Client: What is the target, and where is its site?

Consultant: It is a bacterial nucleotidyltransferase domain-containing protein, possibly just one domain of it. The site spans a helical face, a strand and nearby loops, mixing aromatic and charged side chains.

Client: Here is the target sequence: MTIKRLVLEKGKLVFEKFGIRKVILFGSVADNLCHERSDLDILVMPLSNDKYWEFRHELEEALDVPIDLYTKNDDPVIVKKILSRGETLYEI

And here is the starting antibody Fv, our first template: VH: EVQLVESGGGLVQPGGSLRLSCAASGFTFGRDDIHWVRQAPGKGLEWVAVVEPLSGVTNYADSVKGRFTISADTSKNTAYLQMNSLRAEDTAVYYCSREDREADRTMAYWGQGTLVTVSS VL: DIQMTQSPSSLSASVGDRVTITCRASQDIGNYLAWYQQKPGKAPKLLIYSATTLQSGVPSRFSGSRSGTDFTLTISSLQPEDFATYYCQQEDSKKALWTFGQGTKVEIK

Predicted complex (target, then binder):
């Protein structure tokens, strides 16, 4: 079972609860290039700052892996690269 | 080794302002949360504020909301606590701490604190 | 909002005693509870995270347990260096709160 498939299956209820409409996976874990102490790089939209820690907590609990959580409020250059190069796992 | 060093404490009058600094070494600020925790003389620990340095997302205890601002400057590897409208009850030793993802995001690293005294 | 009620507020014990400190959460916080030790003039030191997991370098005489919203720190055989104040702390929770208990001072008898 790929990490991408697990993220979608285990994360879906959390995405729905927080009103997430788009989820993009990227980085070394997305490319299956690392098996040691790699955090999962994930961009979600929309997410307000006041829900940031609650969402991060619930998603990490559901996935049982640490995440590096990105939103549209991160560095615009990085966000644009993620949107163009990352793998969309979830979009409604 | 991971080190956090607080500075900027001192004596200030009620209504005054003070900026605390937390200089980090042995790691670079990233997505590990940085906290301020305070302890009034002879009292327990009280959480004050959190920032995730790269995202800039913050949260505050109700007791300081609107008066204190936490921030981080990743280029200087330093976090700050800007304290405005200080009150006598803000008198405390202020600690900076960092979460450790390997300890399930628990505050594992602490500085030695800096004393803030708010007195006439 | 989550309250952490710690008991007792202080206790006196002798070297070799079994010491038990409790912390009650006002709501279900899962296993998201930490225990800290603090000696006078020093920063807190993490002992236990996730309710039961011993931090690296902490002696095995320290242990944590959970029953529902009741959490316990146990020192199986108190040593001279264990006289300190102990705090429980609700970790990164669903409500993004980091709340400490009021502390338990363990004093030499």
């Amino acid at each position: 079972m790929t990490i991408k498939r697990l993220v979608l299956e285990k994360g879906k209820l959390v995405f729905e609860k927080f009103g997430i409409r788009k989820v993009i996976l990227f980085g070394s874990v997305a490319d299956n290039l690392c098996h040691e102490r790699s955090d999962l790089d994930i961009l979600v939209m929309p997410l307000s700052n006041d829900k940031y820690w609650e969402f991060r907590h619930e998603l990490e609990e559901a996935l049982d892996v640490p995440i590096d959580l990105y939103t549209k409020n991160d560095d615009p250059v990085i966000v644009k690269k993620i949107l163009s190069r990352g793998e969309t796992l979830y979009e409604i | 080794e991971v080190q956090l060093v607080e500075s900027g404490g001192g004596l200030v009058q009620p209504g005054g302002s003070l900026r605390l600094s937390c200089a980090a070494s042995g790691f670079t600020f990233g997505r590990d949360d940085i906290h301020w925790v305070r302890q009034a003389p002879g009292k327990g620990l009280e959480w004050v504020a959190v920032v995730e340095p790269l995202s800039g997302v913050t949260n505050y205890a109700d007791s300081v909301k609107g008066r204190f601002t936490i921030s981080a400057d990743t280029s200087k590897n330093t976090a700050y606590l800007q304290m405005n409208s200080l009150r006598a009850e803000d008198t405390a030793v202020y600690y900076c701490s960092r979460e450790d993802r390997e300890a399930d995001r628990t505050m594992a690293y602490w500085g030695q604190g800096t004393l803030v005294t708010v007195s006439s | 909002d989550i309250q952490m009620t710690q008991s007792p507020s202080s206790l006196s014990a002798s070297v070799g005693d079994r010491v038990t400190i409790t912390c009650r959460a006002s709501q279900d916080i899962g296993n998201y509870l930490a225990w800290y030790q603090q000696k006078p003039g020093k920063a807190p030191k993490l002992l236990i995270y996730s309710a039961t997991t011993l931090q690296s370098g902490v002696p095995s005489r320290f242990s944590g347990s959970r029953s529902g919203t009741d959490f316990t720190l146990t020192i199986s055989s108190l040593q001279p260096e264990d006289f300190a104040t102990y705090y429980c702390q609700q970790e990164d929770s669903k409500k993004a709160l980091w709340t400490f208990g009021q502390g338990t001072k363990v004093e030499i008898k």

Consultant: Numbering runs sequentially along each chain, without an antibody scheme. All structures and outcomes here come from computation, with no laboratory measurement. Each design is compared with the template, meaning the best one so far.

Client: What does light-chain p.Ser93Tyr do?

Consultant: Predicted affinity decreases sharply. Ser93, in CDR-L3, only grazes target His57. A bulky ring may not fit there, but the variant has no reliable pose to inspect.

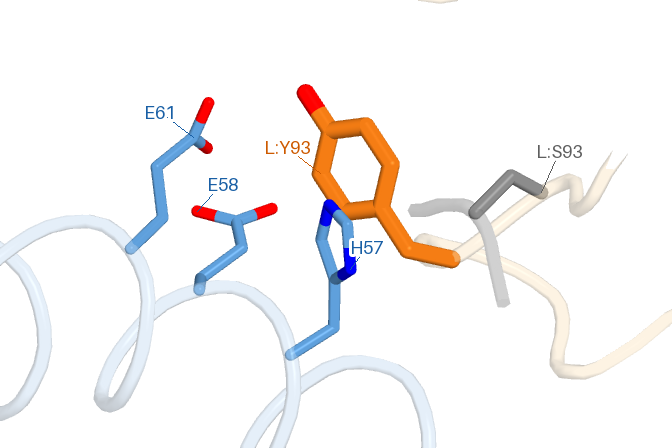
Light-chain p.Ser93Tyr overlaid on the template pose near target His57, Glu58 and Glu61, with the old side chain gray, the new orange and target residues blue. Dashes in these pictures mark polar contacts in a single prediction; a bond that most other predictions lack is treated as absent in the text.

Client: And heavy-chain p.Arg101Trp with light-chain p.Lys94Arg?

Consultant: The pair ranks far lower, with no dependable pose. In the template, Arg101 of CDR-H3 forms salt bridges with target Asp39 and Asp68, while Lys94 of CDR-L3 rests against target His57. Tryptophan cannot supply that charge, a plausible cost, though either change could be responsible.

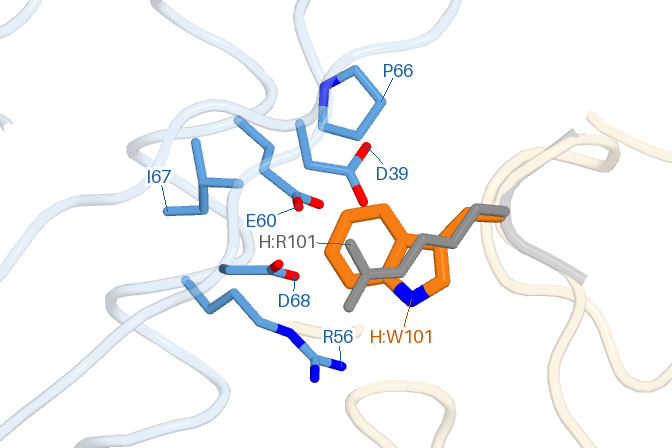
Heavy-chain p.Arg101Trp overlaid on the template pose near target Asp39 and Asp68.

Client: What about heavy-chain p.Arg101Lys with p.Glu102Tyr?

Consultant: Predicted affinity increases greatly, and this becomes the template. Lys101 keeps the salt bridge to target Asp68, loses the one to Asp39 and touches Pro66. Glu102 pairs with target Arg37; its replacement, Tyr102, lies against target Arg37 and Pro66 and hydrogen-bonds to Asp39 and the backbone of Arg37 and Ser38. Light-chain Lys94 also gains a salt bridge to target Glu58. A ring with a polar tip seems to suit these loops, but the two changes share the credit.

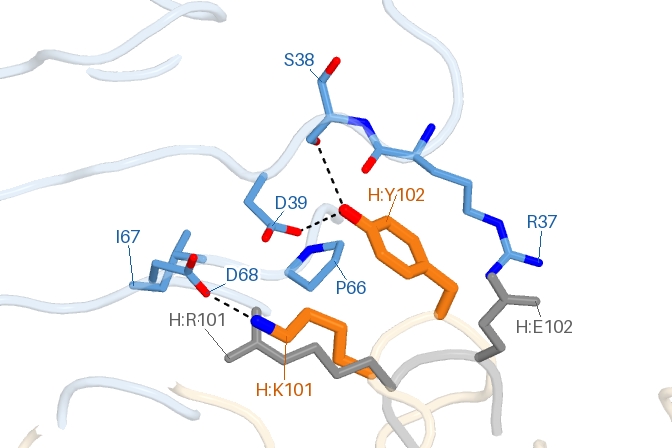
Heavy-chain p.Arg101Lys and p.Glu102Tyr with target Arg37, Ser38, Asp39, Pro66 and Asp68.

Client: How does heavy-chain p.Arg31Ile fare?

Consultant: It is far inferior by the score. Arg31, in CDR-H1, lies along target Asp68 and Tyr70, hydrogen-bonds to the Leu69 backbone and forms a salt bridge with Asp74. Isoleucine's side chain can make neither polar link, which may be why its placement is uncertain.

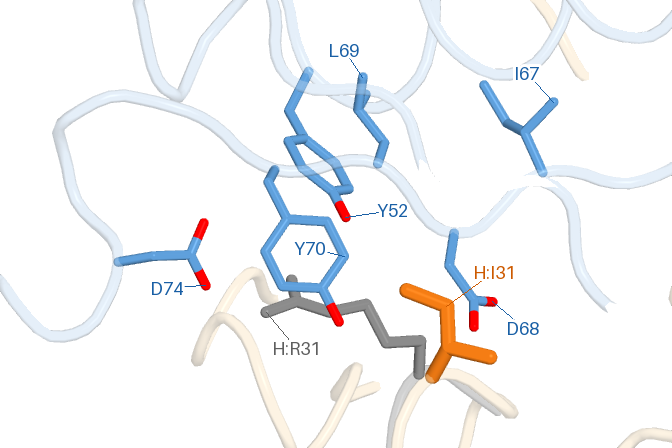
Heavy-chain p.Arg31Ile overlaid on the template pose near target Asp68, Leu69, Tyr70 and Asp74.

Client: And heavy-chain p.Val50Tyr with p.Tyr102Phe?

Consultant: This design ranks much lower and yields no trustworthy pose. Val50, in CDR-H2, sits against target Trp53, where tyrosine might be crowded. Phe102 lacks the hydroxyl available for hydrogen bonding in the target loop around Asp39. Either could hurt.

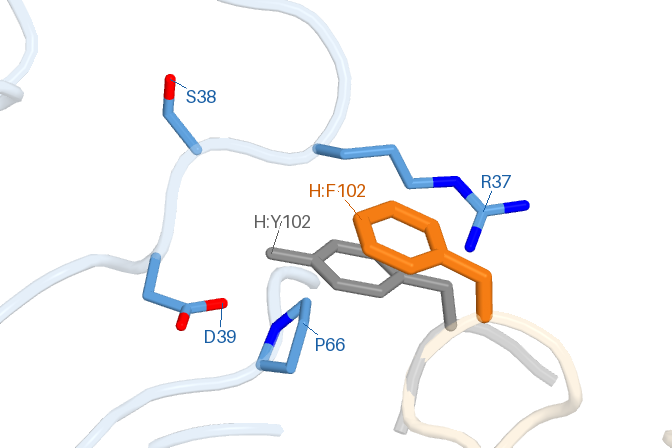
Heavy-chain p.Tyr102Phe overlaid on the template pose near target Arg37, Ser38, Asp39 and Pro66.

Client: What happens with heavy-chain p.Arg31Thr?

Consultant: Predicted affinity decreases steeply, and the pose is unresolved. Threonine is polar but short and neutral, so it probably cannot replace arginine's links to target Asp74 and the Leu69 backbone.

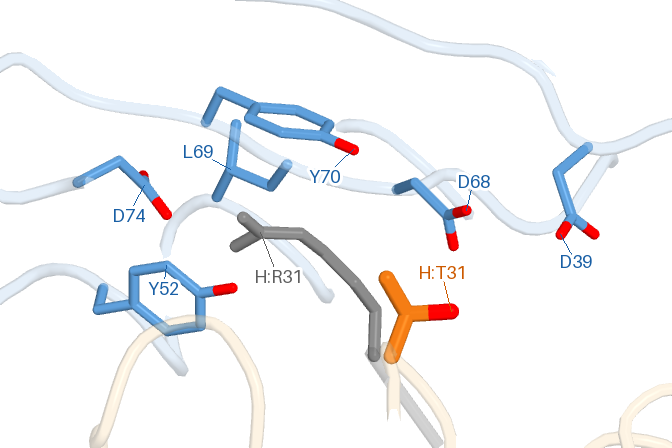
Heavy-chain p.Arg31Thr overlaid on the template pose near target Leu69, Tyr70 and Asp74.

Client: And heavy-chain p.Arg105His?

Consultant: It ranks lower. Arg105, in CDR-H3, forms a salt bridge with target Glu60 and hydrogen-bonds to the Ile67 backbone, while lying against the like-charged Arg56. His105 touches and hydrogen-bonds to target Arg56 and Glu60, but loses the salt bridge and backbone link. Those apparently outweigh any relief from repulsion.

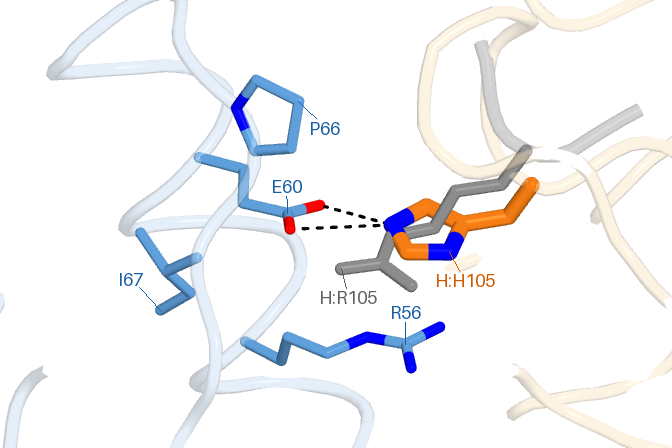
Heavy-chain p.Arg105His with target Arg56, Glu60 and Ile67.

Client: What does heavy-chain p.Arg105Gln give?

Consultant: A large decrease in predicted affinity, without a credible pose. Glutamine can hydrogen-bond, but it is shorter than arginine and has no charge to offer target Glu60, so polarity alone seems insufficient.

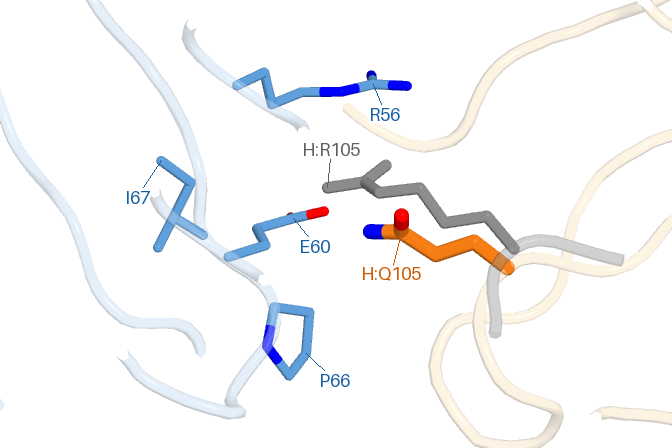
Heavy-chain p.Arg105Gln overlaid on the template pose near target Arg56, Glu60 and Ile67.

Client: How about heavy-chain p.Ser55Trp with p.Val57Ile?

Consultant: Together they are inferior by the score. In CDR-H2, Ser55 touches target Tyr52, whereas Trp55 lies against Asn49, Asn73 and Asp74. Ile57 keeps valine's contacts with target Asn49, Tyr52 and Trp53. Heavy-chain Glu52 loses its hydrogen bond to target Tyr52 and its salt bridge to Arg56. Although heavy-chain Glu99 picks up that arginine, the added bulk may unsettle the loop.

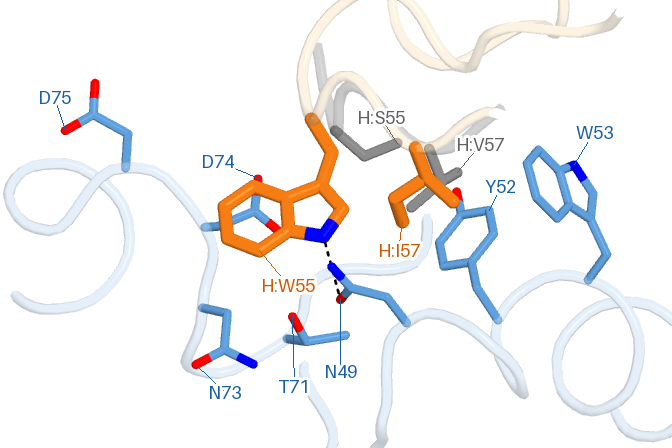
Heavy-chain p.Ser55Trp and p.Val57Ile with target Asn49, Tyr52, Trp53, Asn73 and Asp74.

Client: And heavy-chain p.Arg105Lys with light-chain p.Tyr32Trp?

Consultant: That combination ranks far lower, its pose uncertain. Lysine keeps the charge but may not span target Glu60 and Ile67 as arginine does. Tyr32, in CDR-L1, rests on target His57 and hydrogen-bonds to Glu61; tryptophan alters that shape and removes the hydroxyl. The effects cannot be separated.

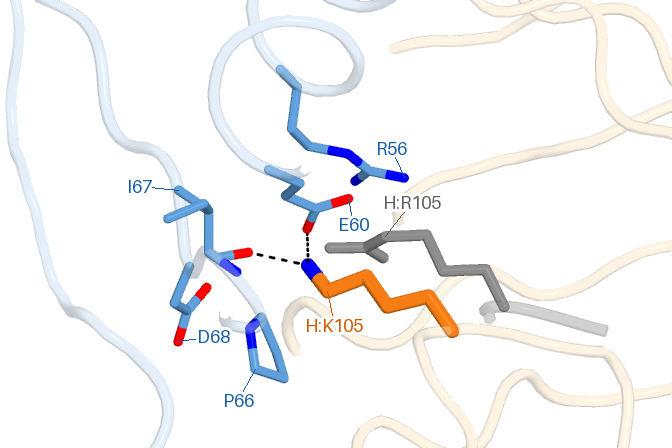
Heavy-chain p.Arg105Lys with target Arg56, Glu60 and Ile67.

Client: What about light-chain p.Lys94Phe?

Consultant: Predicted affinity decreases heavily, and no convincing pose emerges. Lys94 runs along target Glu54, His57 and Glu58, forming a salt bridge with Glu58. An uncharged ring is probably a poor partner for this acidic stretch of helix.

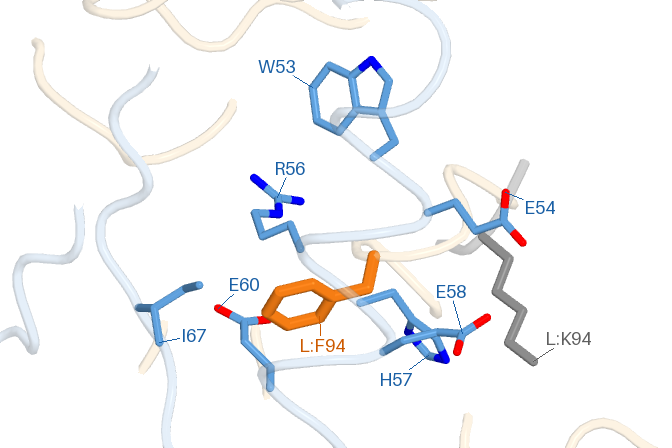
Light-chain p.Lys94Phe overlaid on the template pose near target Glu54, His57 and Glu58.

Client: And heavy-chain p.Val57Ile with light-chain p.Ser93Glu?

Consultant: By the score, the pair is far inferior, with no secure placement. Isoleucine adds bulk where valine meets target Asn49, Tyr52 and Trp53. Glutamate replaces a serine touching target His57 and could be repelled by nearby Glu58 and Glu61. Ile57 holds its contacts when paired with Trp55, so suspicion leans toward Glu93, without proof.

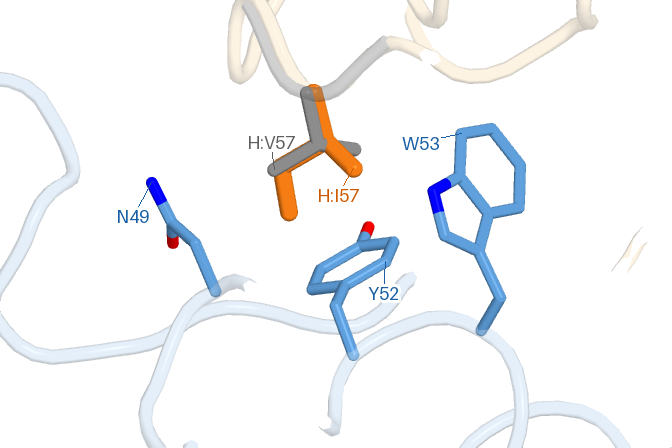
Heavy-chain p.Val57Ile overlaid on the template pose near target Asn49, Tyr52 and Trp53.

Client: What comes of heavy-chain p.Arg31Leu with p.Asp33Tyr?

Consultant: They rank much lower. Of arginine's contacts, Leu31 keeps only target Tyr70. Tyr33, also in CDR-H1, stays against target Trp53 but trades aspartate's salt bridge with Arg56 for a hydrogen bond. Heavy-chain Glu52 loses its bonds to target Tyr52 and Arg56 and sits near the like-charged Asp74. Losing several charge pairs probably explains the fall.

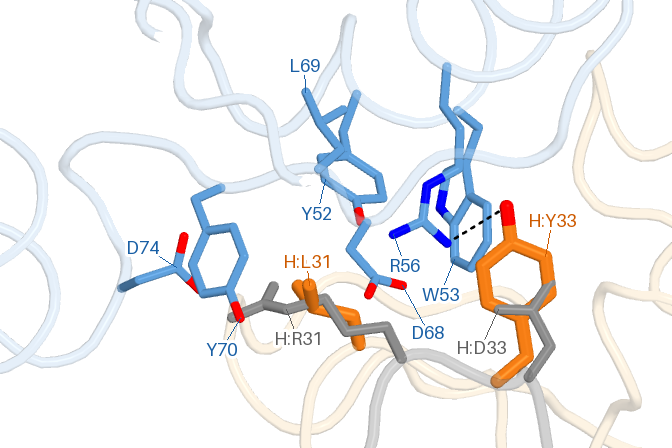
Heavy-chain p.Arg31Leu and p.Asp33Tyr with target Trp53, Arg56, Tyr70 and Asp74.

Client: And heavy-chain p.Arg31Lys?

Consultant: Predicted affinity increases, making this the new template. Lys31 retains all of arginine's contacts with target Asp68, Leu69, Tyr70 and Asp74. Elsewhere, heavy-chain Leu54 gains contact with target Ile78, and light-chain Ser93 stops packing against target His57, though it hydrogen-bonds to it. The contacts do not clearly explain lysine's advantage.

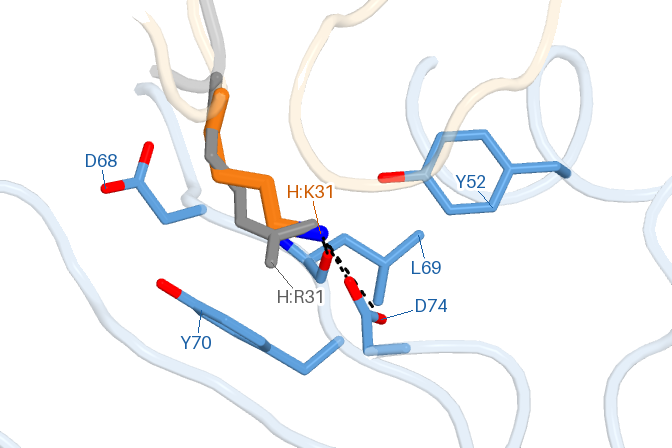
Heavy-chain p.Arg31Lys with target Asp68, Leu69, Tyr70 and Asp74.

Client: How do heavy-chain p.Tyr102Glu and light-chain p.Ser93Tyr do together?

Consultant: Far lower in rank, and without a reliable pose. Glu102 gives up the ring lying against target Arg37 and Pro66 and brings negative charge near Asp39. Tyr93 replaces the serine bonded to target His57. It also fares badly alone, so this does not isolate the value of Tyr102.

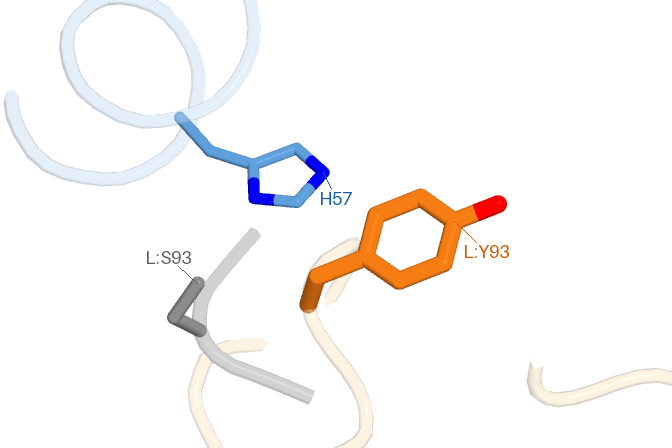
Light-chain p.Ser93Tyr overlaid on the template pose near target His57.

Client: What about heavy-chain p.Lys31Asn?

Consultant: It is greatly inferior by the score, leaving the pose in doubt. Asparagine is shorter than lysine and cannot form the salt bridge with target Asp74. Like isoleucine and threonine, it suggests this position needs reach and positive charge.

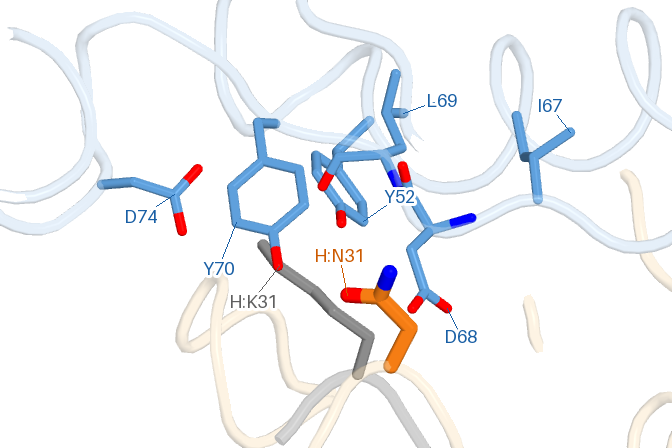
Heavy-chain p.Lys31Asn overlaid on the template pose near target Asp68, Leu69, Tyr70 and Asp74.

Client: And heavy-chain p.Tyr102Phe with p.Arg105Leu?

Consultant: Predicted affinity decreases drastically, with no dependable pose. Phe102 removes the hydroxyl from beside target Arg37 and Asp39, while leucine cannot reproduce arginine's bonds to target Glu60 and the Ile67 backbone. Both strip polar groups from CDR-H3, and their shares are unknown.

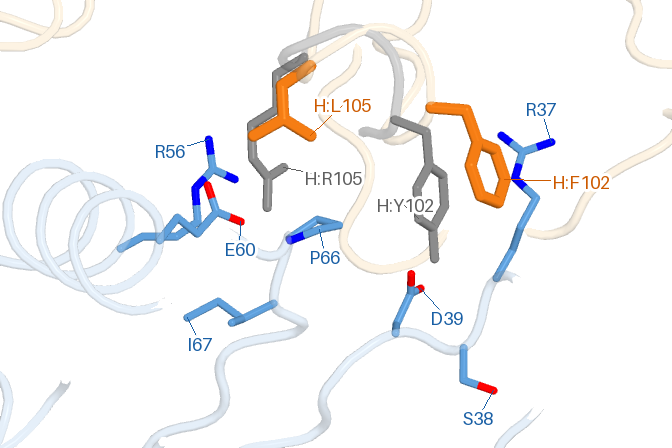
Heavy-chain p.Arg105Leu and p.Tyr102Phe overlaid on the template pose near target Arg37, Asp39, Glu60 and Ile67.

Client: Which design is best overall?

Consultant: The one carrying heavy-chain p.Arg31Lys, p.Arg101Lys and p.Glu102Tyr. It ranks far higher than the start, and its predicted interface is confident. Its sequence is: VH: EVQLVESGGGLVQPGGSLRLSCAASGFTFGKDDIHWVRQAPGKGLEWVAVVEPLSGVTNYADSVKGRFTISADTSKNTAYLQMNSLRAEDTAVYYCSREDKYADRTMAYWGQGTLVTVSS VL: DIQMTQSPSSLSASVGDRVTITCRASQDIGNYLAWYQQKPGKAPKLLIYSATTLQSGVPSRFSGSRSGTDFTLTISSLQPEDFATYYCQQEDSKKALWTFGQGTKVEIK

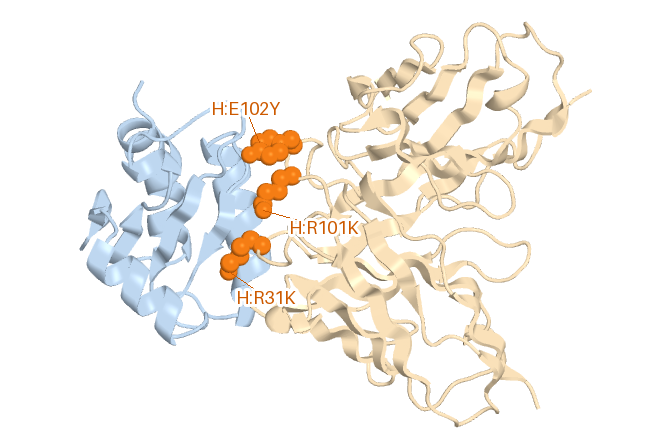
The final complex, with the target pale blue, the binder pale orange and side chains differing from the start as orange spheres.

Client: So what does this target want from a binder?

Consultant: The predictions favor long, positive side chains facing its acidic groups: heavy-chain Lys31 at target Asp74, heavy-chain Lys101 at target Asp68 and, in the final model, Asp39, heavy-chain Arg105 at target Glu60, and light-chain Lys94 at target Glu58. They also favor heavy-chain Tyr102 against the target's Arg37 loop, though its benefit appears only alongside Lys101.

The best model keeps acidic heavy-chain Asp33 and Glu52 at target Arg56, compact heavy-chain Val50 and Val57 at target Trp53, and light-chain Tyr32 and Ser93 at target His57. The predictions argue against neutral replacements at heavy-chain 31 and 105 or light-chain 94, and against tyrosine at light-chain 93. Extra bulk in CDR-H2 and loss of the heavy-chain Tyr102 hydroxyl also look unfavorable, although that evidence comes only from combined changes.